Minibinder design against a bacterial DUF2513 domain-containing protein

Target sequence: MRIDLEYIAKILDVFLESEKAHVELPELEENGIALKGEPGFFDEKLVFHMQIAIDNELIGTKSGLARNIKEIGMHQSIDGMGSIISIPIRLTQKGHDFACALNNKEVLQKLKTEFKDAPFKVIFEGGQKLIEHFMKKKLDEILE

Starting binder: HEKYRVYFFFNHDLVLEKIREEGDFEEVHEETAEKFRDDFEDEEIWEYFVESLYEYFVELVESQ

A model of the two together, with the target as the first chain:
Amino acid sequence: MRIDLEYIAKILDVFLESEKAHVELPELEENGIALKGEPGFFDEKLVFHMQIAIDNELIGTKSGLARNIKEIGMHQSIDGMGSIISIPIRLTQKGHDFACALNNKEVLQKLKTEFKDAPFKVIFEGGQKLIEHFMKKKLDEILE
Amino acid sequence: HEKYRVYFFFNHDLVLEKIREEGDFEEVHEETAEKFRDDFEDEEIWEYFVESLYEYFVELVESQ
């Protein structure tokens, strides 16, 4: 499965739009992100992207970085026994920076077209440079 | 205090089949809980999970 930048942007946006310091997994579903797939299993797209977010240190808990999806409340047996614990989850600073970059439609579109097969590190760094570029351009327009 | 919420979305047919095959509701509960033992380092969360699982099994069986 490849990273879907629109999908991960949608996940991260739930945290940006929340008025709370922390988000719990059920809030993803309330915002249109499916948690469940086949009976007794998490949605495969969700599992993949939450693991990517953890691997890249984009999300964590009250006590720090998450090490795996279990620490953010996703529990799954191989024989179809899925459960959710409402663990408070947050964006890390890195996660917030990425979420803000992806929330810019021009940045997101550029990343989708120009970096579609790039490693995550390249996508992240590209997003930061693109958001800096557009912010500088916007500042120049305001000052003019 | 009950600050955590636990949501189960097991394949109900599989759980009910396991209960019928074992003939012992309590044994299936213990076996199921054990699948998740290593998931939890916090003993309070673990105990709450195990209790919540038991209640879920009761509700599932009684809804038959």
């Amino acid at each position: 499965m490849r990273i879907d930048l629109e999908y991960i942007a949608k996940i991260l946006d739930v945290f940006l739009e929340s008025e709370k310091a922390h988000v719990e997994l059920p809030e993803l579903e309330e915002n249109g992100i499916a948690l469940k797939g086949e009976p007794g299993f998490f949605d495969e797209k969700l599992v993949f992207h939450m693991q990517i977010a953890i691997d890249n240190e984009l999300i964590g808990t009250k006590s720090g970085l998450a090490r795996n999806i279990k620490e953010i409340g996703m529990h799954q047996s191989i024989d179809g026994m899925g459960s959710i614990i409402s663990i408070p989850i947050r964006l890390t600073q890195k996660g917030h920076d990425f979420a803000c970059a992806l929330n810019n439609k021009e940045v997101l579109q550029k990343l989708k077209t120009e970096f579609k097969d790039a490693p995550f590190k390249v996508i992240f760094e590209g997003g930061q440079k693109l958001i800096e570029h557009f912010m500088k351009k916007k500042l120049d327009e305001i000052l003019e | 205090h009950e600050k955590y919420r636990v949501y189960f979305f097991f394949n109900h047919d599989l759980v009910l089949e396991k209960i019928r095959e074992e003939g012992d509701f309590e044994e299936v509960h213990e076996e199921t809980a054990e699948k998740f033992r290593d998931d939890f380092e916090d003993e309070e969360i673990w105990e709450y999970f195990v209790e919540s699982l038991y209640e879920y099994f009761v509700e599932l069986v009684e809804s038959q």

Every structure described here, and every gain, loss or tie, is computed rather than measured.

1. What happens when binder Phe10, which lies against target Met81 and Gly82, changes to Leu? The predicted effect is negative. Leucine reaches only Met81, and the neighboring binder Phe9 loses its backbone hydrogen bond to target Gly40. The ring may help hold this loop in place, and the starting binder remains the working design.

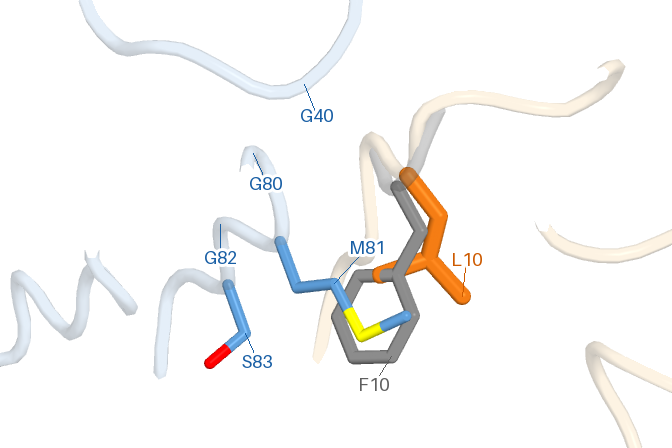
Phe10 to Leu near Met81 and Gly82, with the old side chain gray, the new one orange and target residues blue. These views use one predicted model apiece and draw its polar contacts as dashes; a bond that most other predictions lack is treated as absent in the text.

2. Does it matter if binder Glu41, salt-bridged to target Arg67, becomes Arg? The predicted effect is neutral, so Glu41 stays. Although like charges now sit close together, the original bridge seems to contribute little.

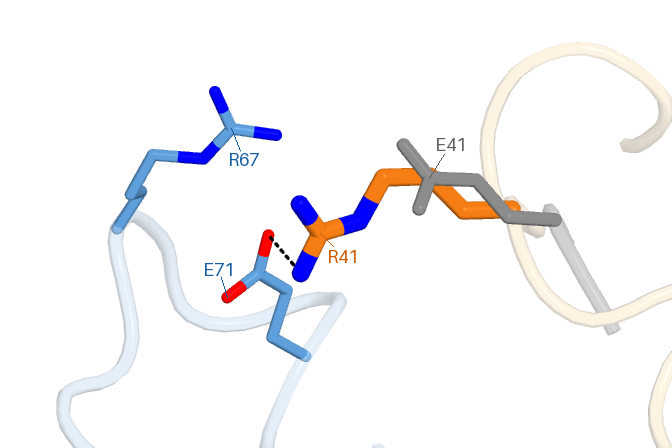
Glu41 to Arg beside target Arg67 and Glu71.

3. What comes of combining Phe10 to Tyr, Leu14 to Ala, Phe40 to Trp and Ile45 to His? On the target, Phe10 contacts Met81 and Gly82, Leu14 grazes Asp79, Phe40 contacts His75 and Ile85, and Ile45 grazes Ile85. The predicted effect is strongly negative, and the set is dropped. The binder cannot be placed reliably, so no single substitution can be blamed.

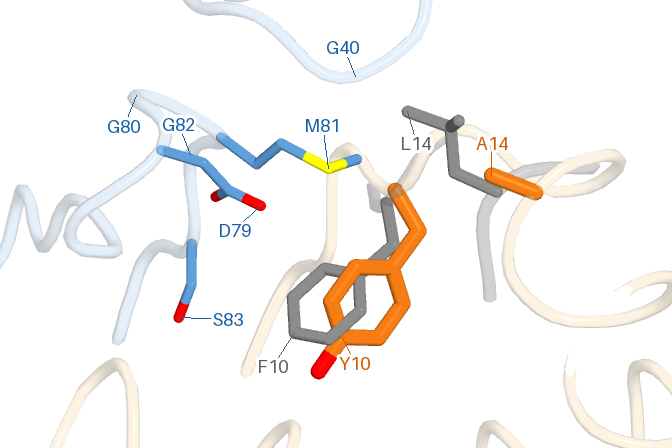
Phe10 to Tyr and Leu14 to Ala, with target Gly40 and Asp79 through Ser83.

4. How does Phe36 to Tyr fare, where the binder's ring rests on target His75, Gln76 and Met81? With a negative predicted effect, it is set aside. Tyrosine keeps His75 and hydrogen-bonds to the Met81 backbone, but no longer nestles against Gln76 or Met81. Accommodating the hydroxyl may pull the ring out of position.

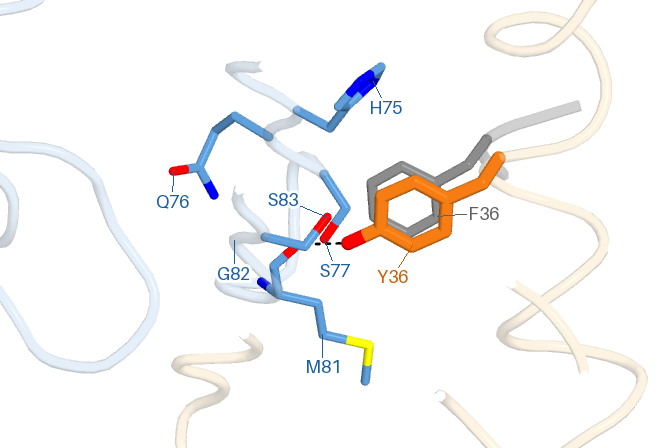
Phe36 to Tyr among target His75, Gln76, Ser77 and Met81.

5. What about Phe9 to Thr with Phe40 to Ser? Binder Phe9 sits among target Lys36, Gly40, Phe41, Phe42, Gly82, Ser83 and Ile84, with backbone hydrogen bonds to both glycines, while Phe40 covers His75 and Ile85. The predicted effect is strongly negative, and both phenylalanines stay. No dependable complex emerges, plausibly because small polar side chains cannot fill the space the rings leave.

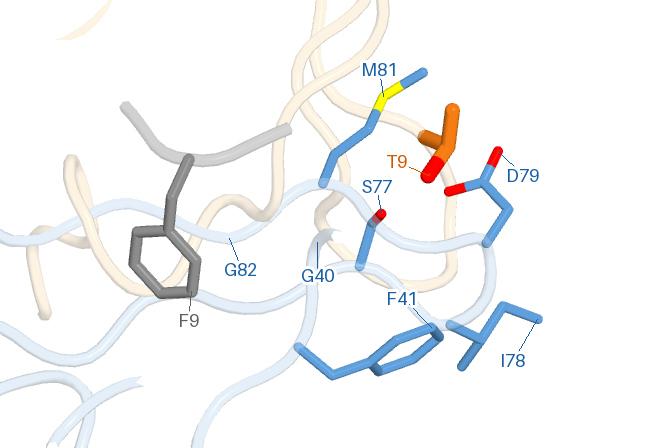
Phe9 to Thr, overlaid on the earlier design's pose, near target Gly40, Phe41, Met81 and Gly82.

6. What follows from Phe8 to His and Phe49 to Trp? Binder Phe8 leans on target Ser83, and Phe49 only brushes Ser83 and Ile85. Here the predicted effect is positive, and this becomes the working design. His8 hydrogen-bonds to Ser83, while Trp49 settles against Ser83 and Ile85. A polar partner for the serine and a broader ring over the isoleucine could each help.

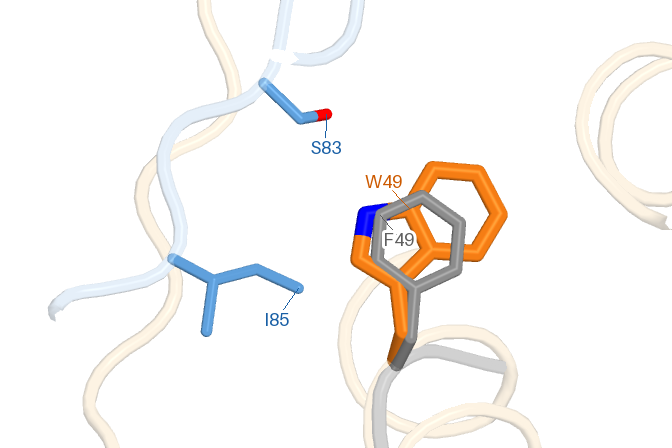
Phe49 to Trp beside target Ser83 and Ile85.

7. Does Glu59 to Lys register, at a binder helix position with no lasting target contact? The predicted effect is neutral, and it is not kept. Lysine finds no partner either, which likely explains the tie.

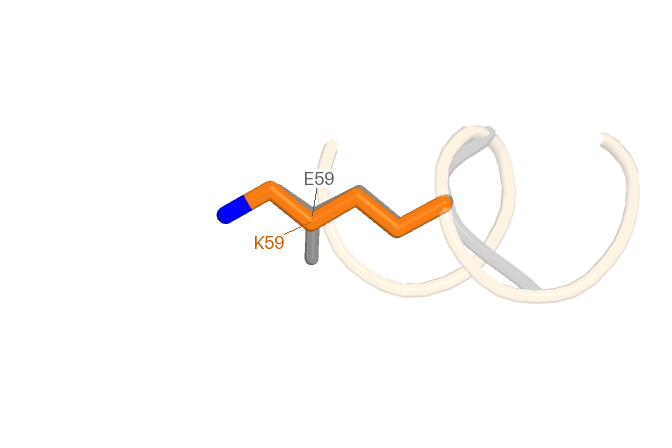
Glu59 to Lys, with no target residue near enough to draw.

8. How do Glu2 to Arg, Glu17 to Arg, Lys35 to Met and Tyr48 to Ser work together? Only binder Lys35 steadily engages the target, through a salt bridge to Asp79. The predicted effect is positive, and all four join the working design. Met35 lies against target Met81, and the other three still make no steady contact. Elsewhere, binder Val6 and Ile45 close onto target Ile85, and Ile45 onto Ile87, while Leu14 and Lys18 leave Met81. Nonpolar packing may explain the gain, but no substitution is tested alone.

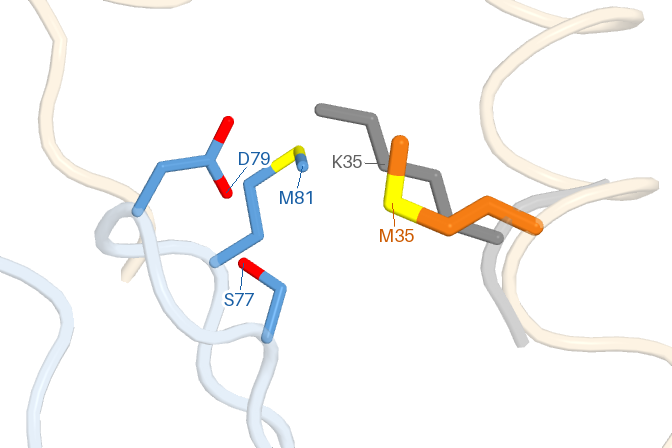
Lys35 to Met near target Ser77, Asp79 and Met81.

9. What does Phe25 to Ile do, in the binder's second helix and without steady target contact? Its predicted effect is positive, so the working design takes it up. Ile25 also stays clear of the target, and some packing on target His75 and Ser83 is lost. The contacts do not explain this gain.

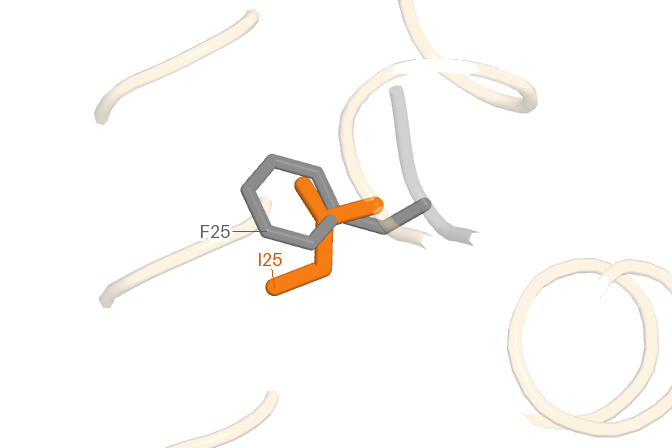
Phe25 to Ile, with no target residue within drawing range.

10. What results from Val6 to Gln, Phe9 to Gln, Asn11 to Tyr and Thr32 to Met? Binder Val6 touches target Ile85, Phe9 fills its pocket by Phe41 and Phe42, Asn11 meets Pro39 and Gly80, and Thr32 skims Met81. The set has a strongly negative predicted effect and is discarded. Its placement on the target is uncertain, perhaps because polar glutamines replace nonpolar contacts.

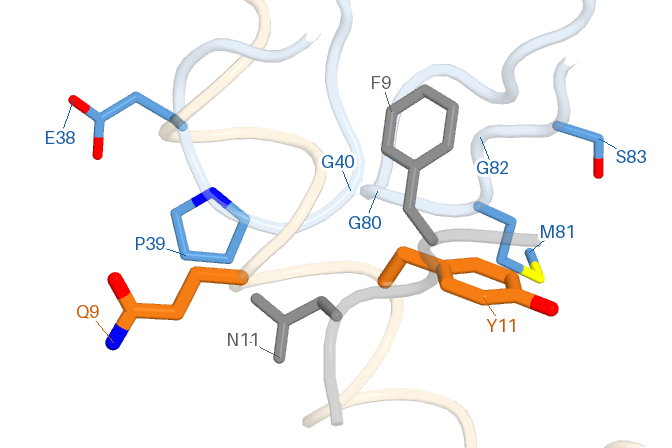
Asn11 to Tyr and Phe9 to Gln, overlaid on the earlier design's pose, near target Pro39, Gly40, Gly80 and Gly82.

11. And Tyr7 to His, His8 to Arg, Phe9 to Leu and Phe10 to Met? This binder stretch runs along the target, with Tyr7 on Pro26 and Ile84, His8 bonded to Ser83, Phe9 in its pocket and Phe10 on Met81 and Gly82. The predicted effect is strongly negative, leaving the working design unchanged. No trustworthy arrangement is found, and losing the adjacent phenylalanine rings is one possible cause.

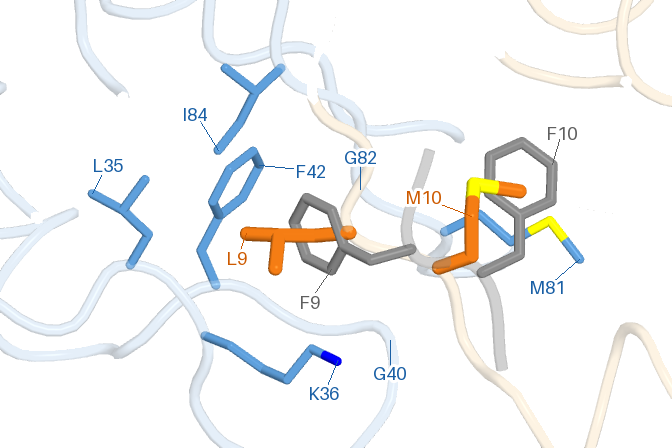
Phe9 to Leu and Phe10 to Met near target Lys36, Phe42, Met81 and Ile84.

12. How does the binder respond to Tyr4 to Leu and Phe40 to Leu? Tyr4 covers target Ile85 and Ile87, and Phe40 covers His75 and Ile85. The predicted effect is negative, so neither is adopted. Leu4 only skims Ile85 through Ile87, and Leu40 retains just His75. The smaller side chains probably cover the isoleucines less well.

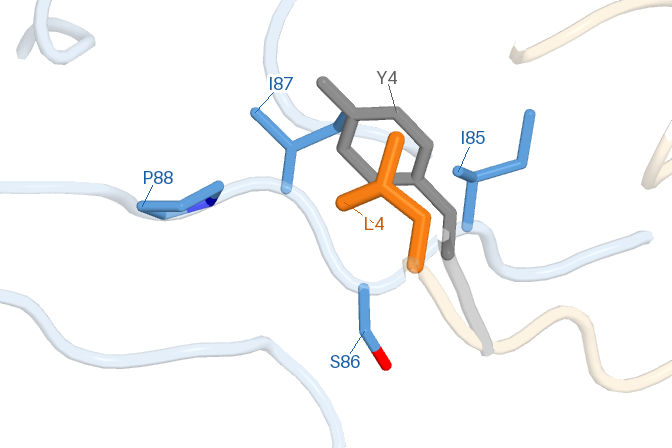
Tyr4 to Leu along target Ile85 through Pro88.

13. What if the only substitution is Tyr4 to Asn, at that binder position over target Ile85 and Ile87? Again the predicted effect is negative, and Tyr4 stays. Asparagine reaches only Ile85, while binder Val6 loses Ile85 and Ile45 loses Ile87. This suggests that the ring organizes a small nonpolar cluster.

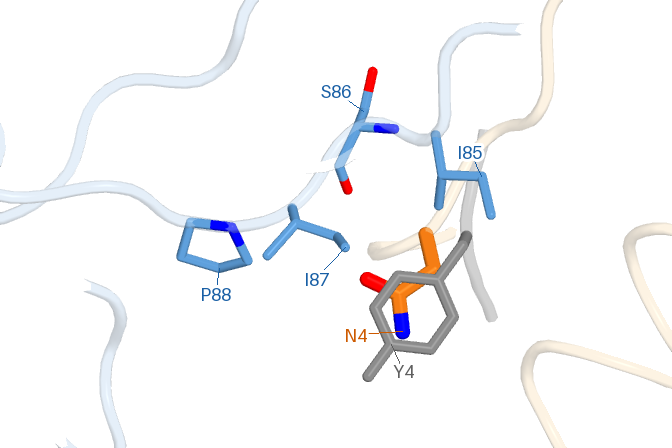
Tyr4 to Asn along target Ile85 through Pro88.

14. Where do Tyr7 to Asp, Phe9 to Met, Asn11 to Met and Glu41 to Gly lead? On the target, Tyr7 contacts Pro26 and Ile84, Phe9 occupies its pocket, Asn11 touches Pro39 and hydrogen-bonds to the Gly80 backbone, and Glu41 pairs with Arg67. The predicted effect is strongly negative, and none is retained. Asp7 keeps only a backbone bond to Ile84, Met9 stays in the pocket but misses Phe41, Met11 loses Gly80, and Gly41 has no partner. These losses probably add up.

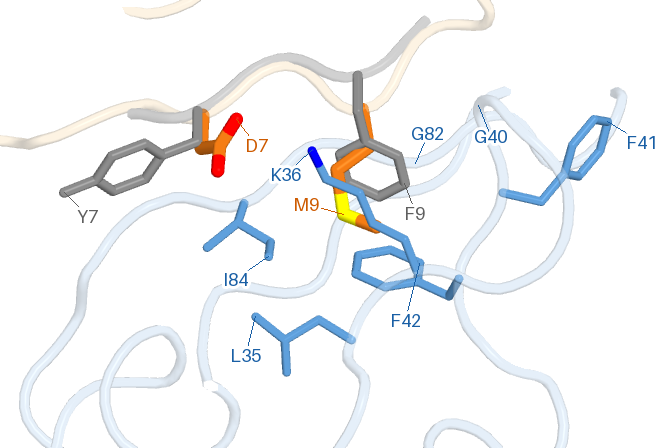
Phe9 to Met and Tyr7 to Asp near target Lys36, Phe41, Phe42 and Ile84.

15. What is the result of Phe9 to Tyr, Leu14 to His, Phe40 to Ser and Trp49 to Asn? Binder Phe9 sits in the target's pocket, Leu14 touches Asp79, Phe40 contacts His75 and Ile85, and Trp49 rests on Ile85 while hydrogen-bonding to Ser83. A strongly negative predicted effect rules the set out. The complex cannot be modelled with confidence, possibly because each of these sites becomes more polar.

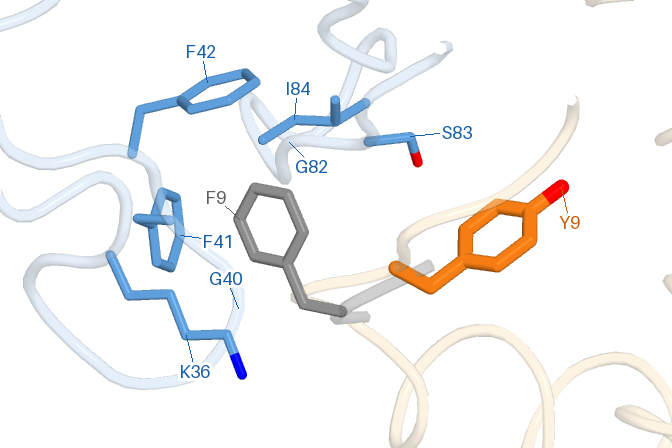
Phe9 to Tyr among target Lys36, Gly40, Phe41, Phe42 and Ile84.

16. How do Tyr7 to His and Phe36 to Leu compare with the working design? Binder Tyr7 contacts target Pro26 and Ile84, and Phe36 contacts Gln76, Ser77 and Met81. The predicted effect is neutral, and the pair is not kept. His7 holds on to Ile84 and adds a hydrogen bond to Lys36, while Leu36 retains only Met81. The new bond may offset the lost packing.

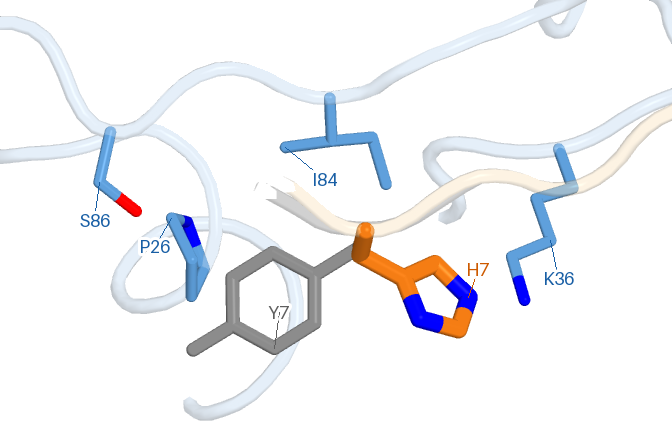
Tyr7 to His near target Pro26, Lys36, Ile84 and Ser86.

The best design overall carries the substitutions from rounds 6, 8 and 9. Its interface is modelled with confidence, and its predicted improvement over the start is large.

Final binder: HRKYRVYHFFNHDLVLRKIREEGDIEEVHEETAEMFRDDFEDEEIWESWVESLYEYFVELVESQ

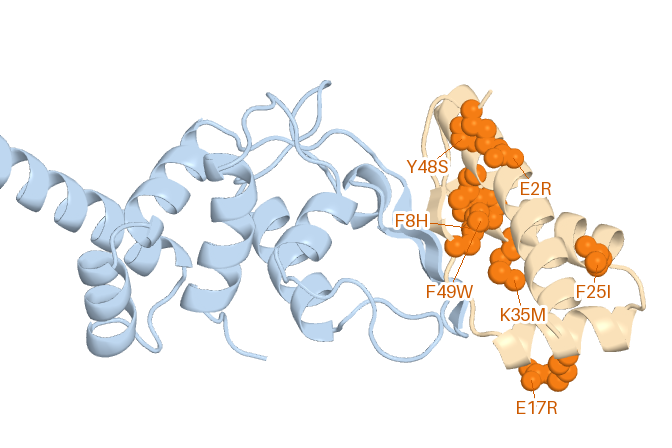
The final complex, with the target pale blue, the binder pale orange and side chains that differ from the start as orange spheres.

For this target, the predictions favor a binder whose residues 5 to 11 make backbone hydrogen bonds along target Gly80 to Ser86, with Phe9 in the pocket by Phe41, Phe42 and Ile84. Every variant that replaces Phe9 fares much worse, though each also carries other substitutions. Binder Phe10 is preferred to leucine over target Met81 and Gly82.

Target Ile85 and Ile87 appear to want broad nonpolar cover, supplied by binder Tyr4, Val6, Phe40, Ile45 and Trp49. His8 as a polar partner for target Ser83 and Met35 against target Met81 both belong to favored combinations, and Ile25 helps for reasons that remain unclear.

The predictions argue against smaller side chains at binder position 4, tyrosine at 36, and stripping several interface rings at once. They tolerate His7 together with Leu36, and are indifferent to charge reversal at binder positions 41 and 59.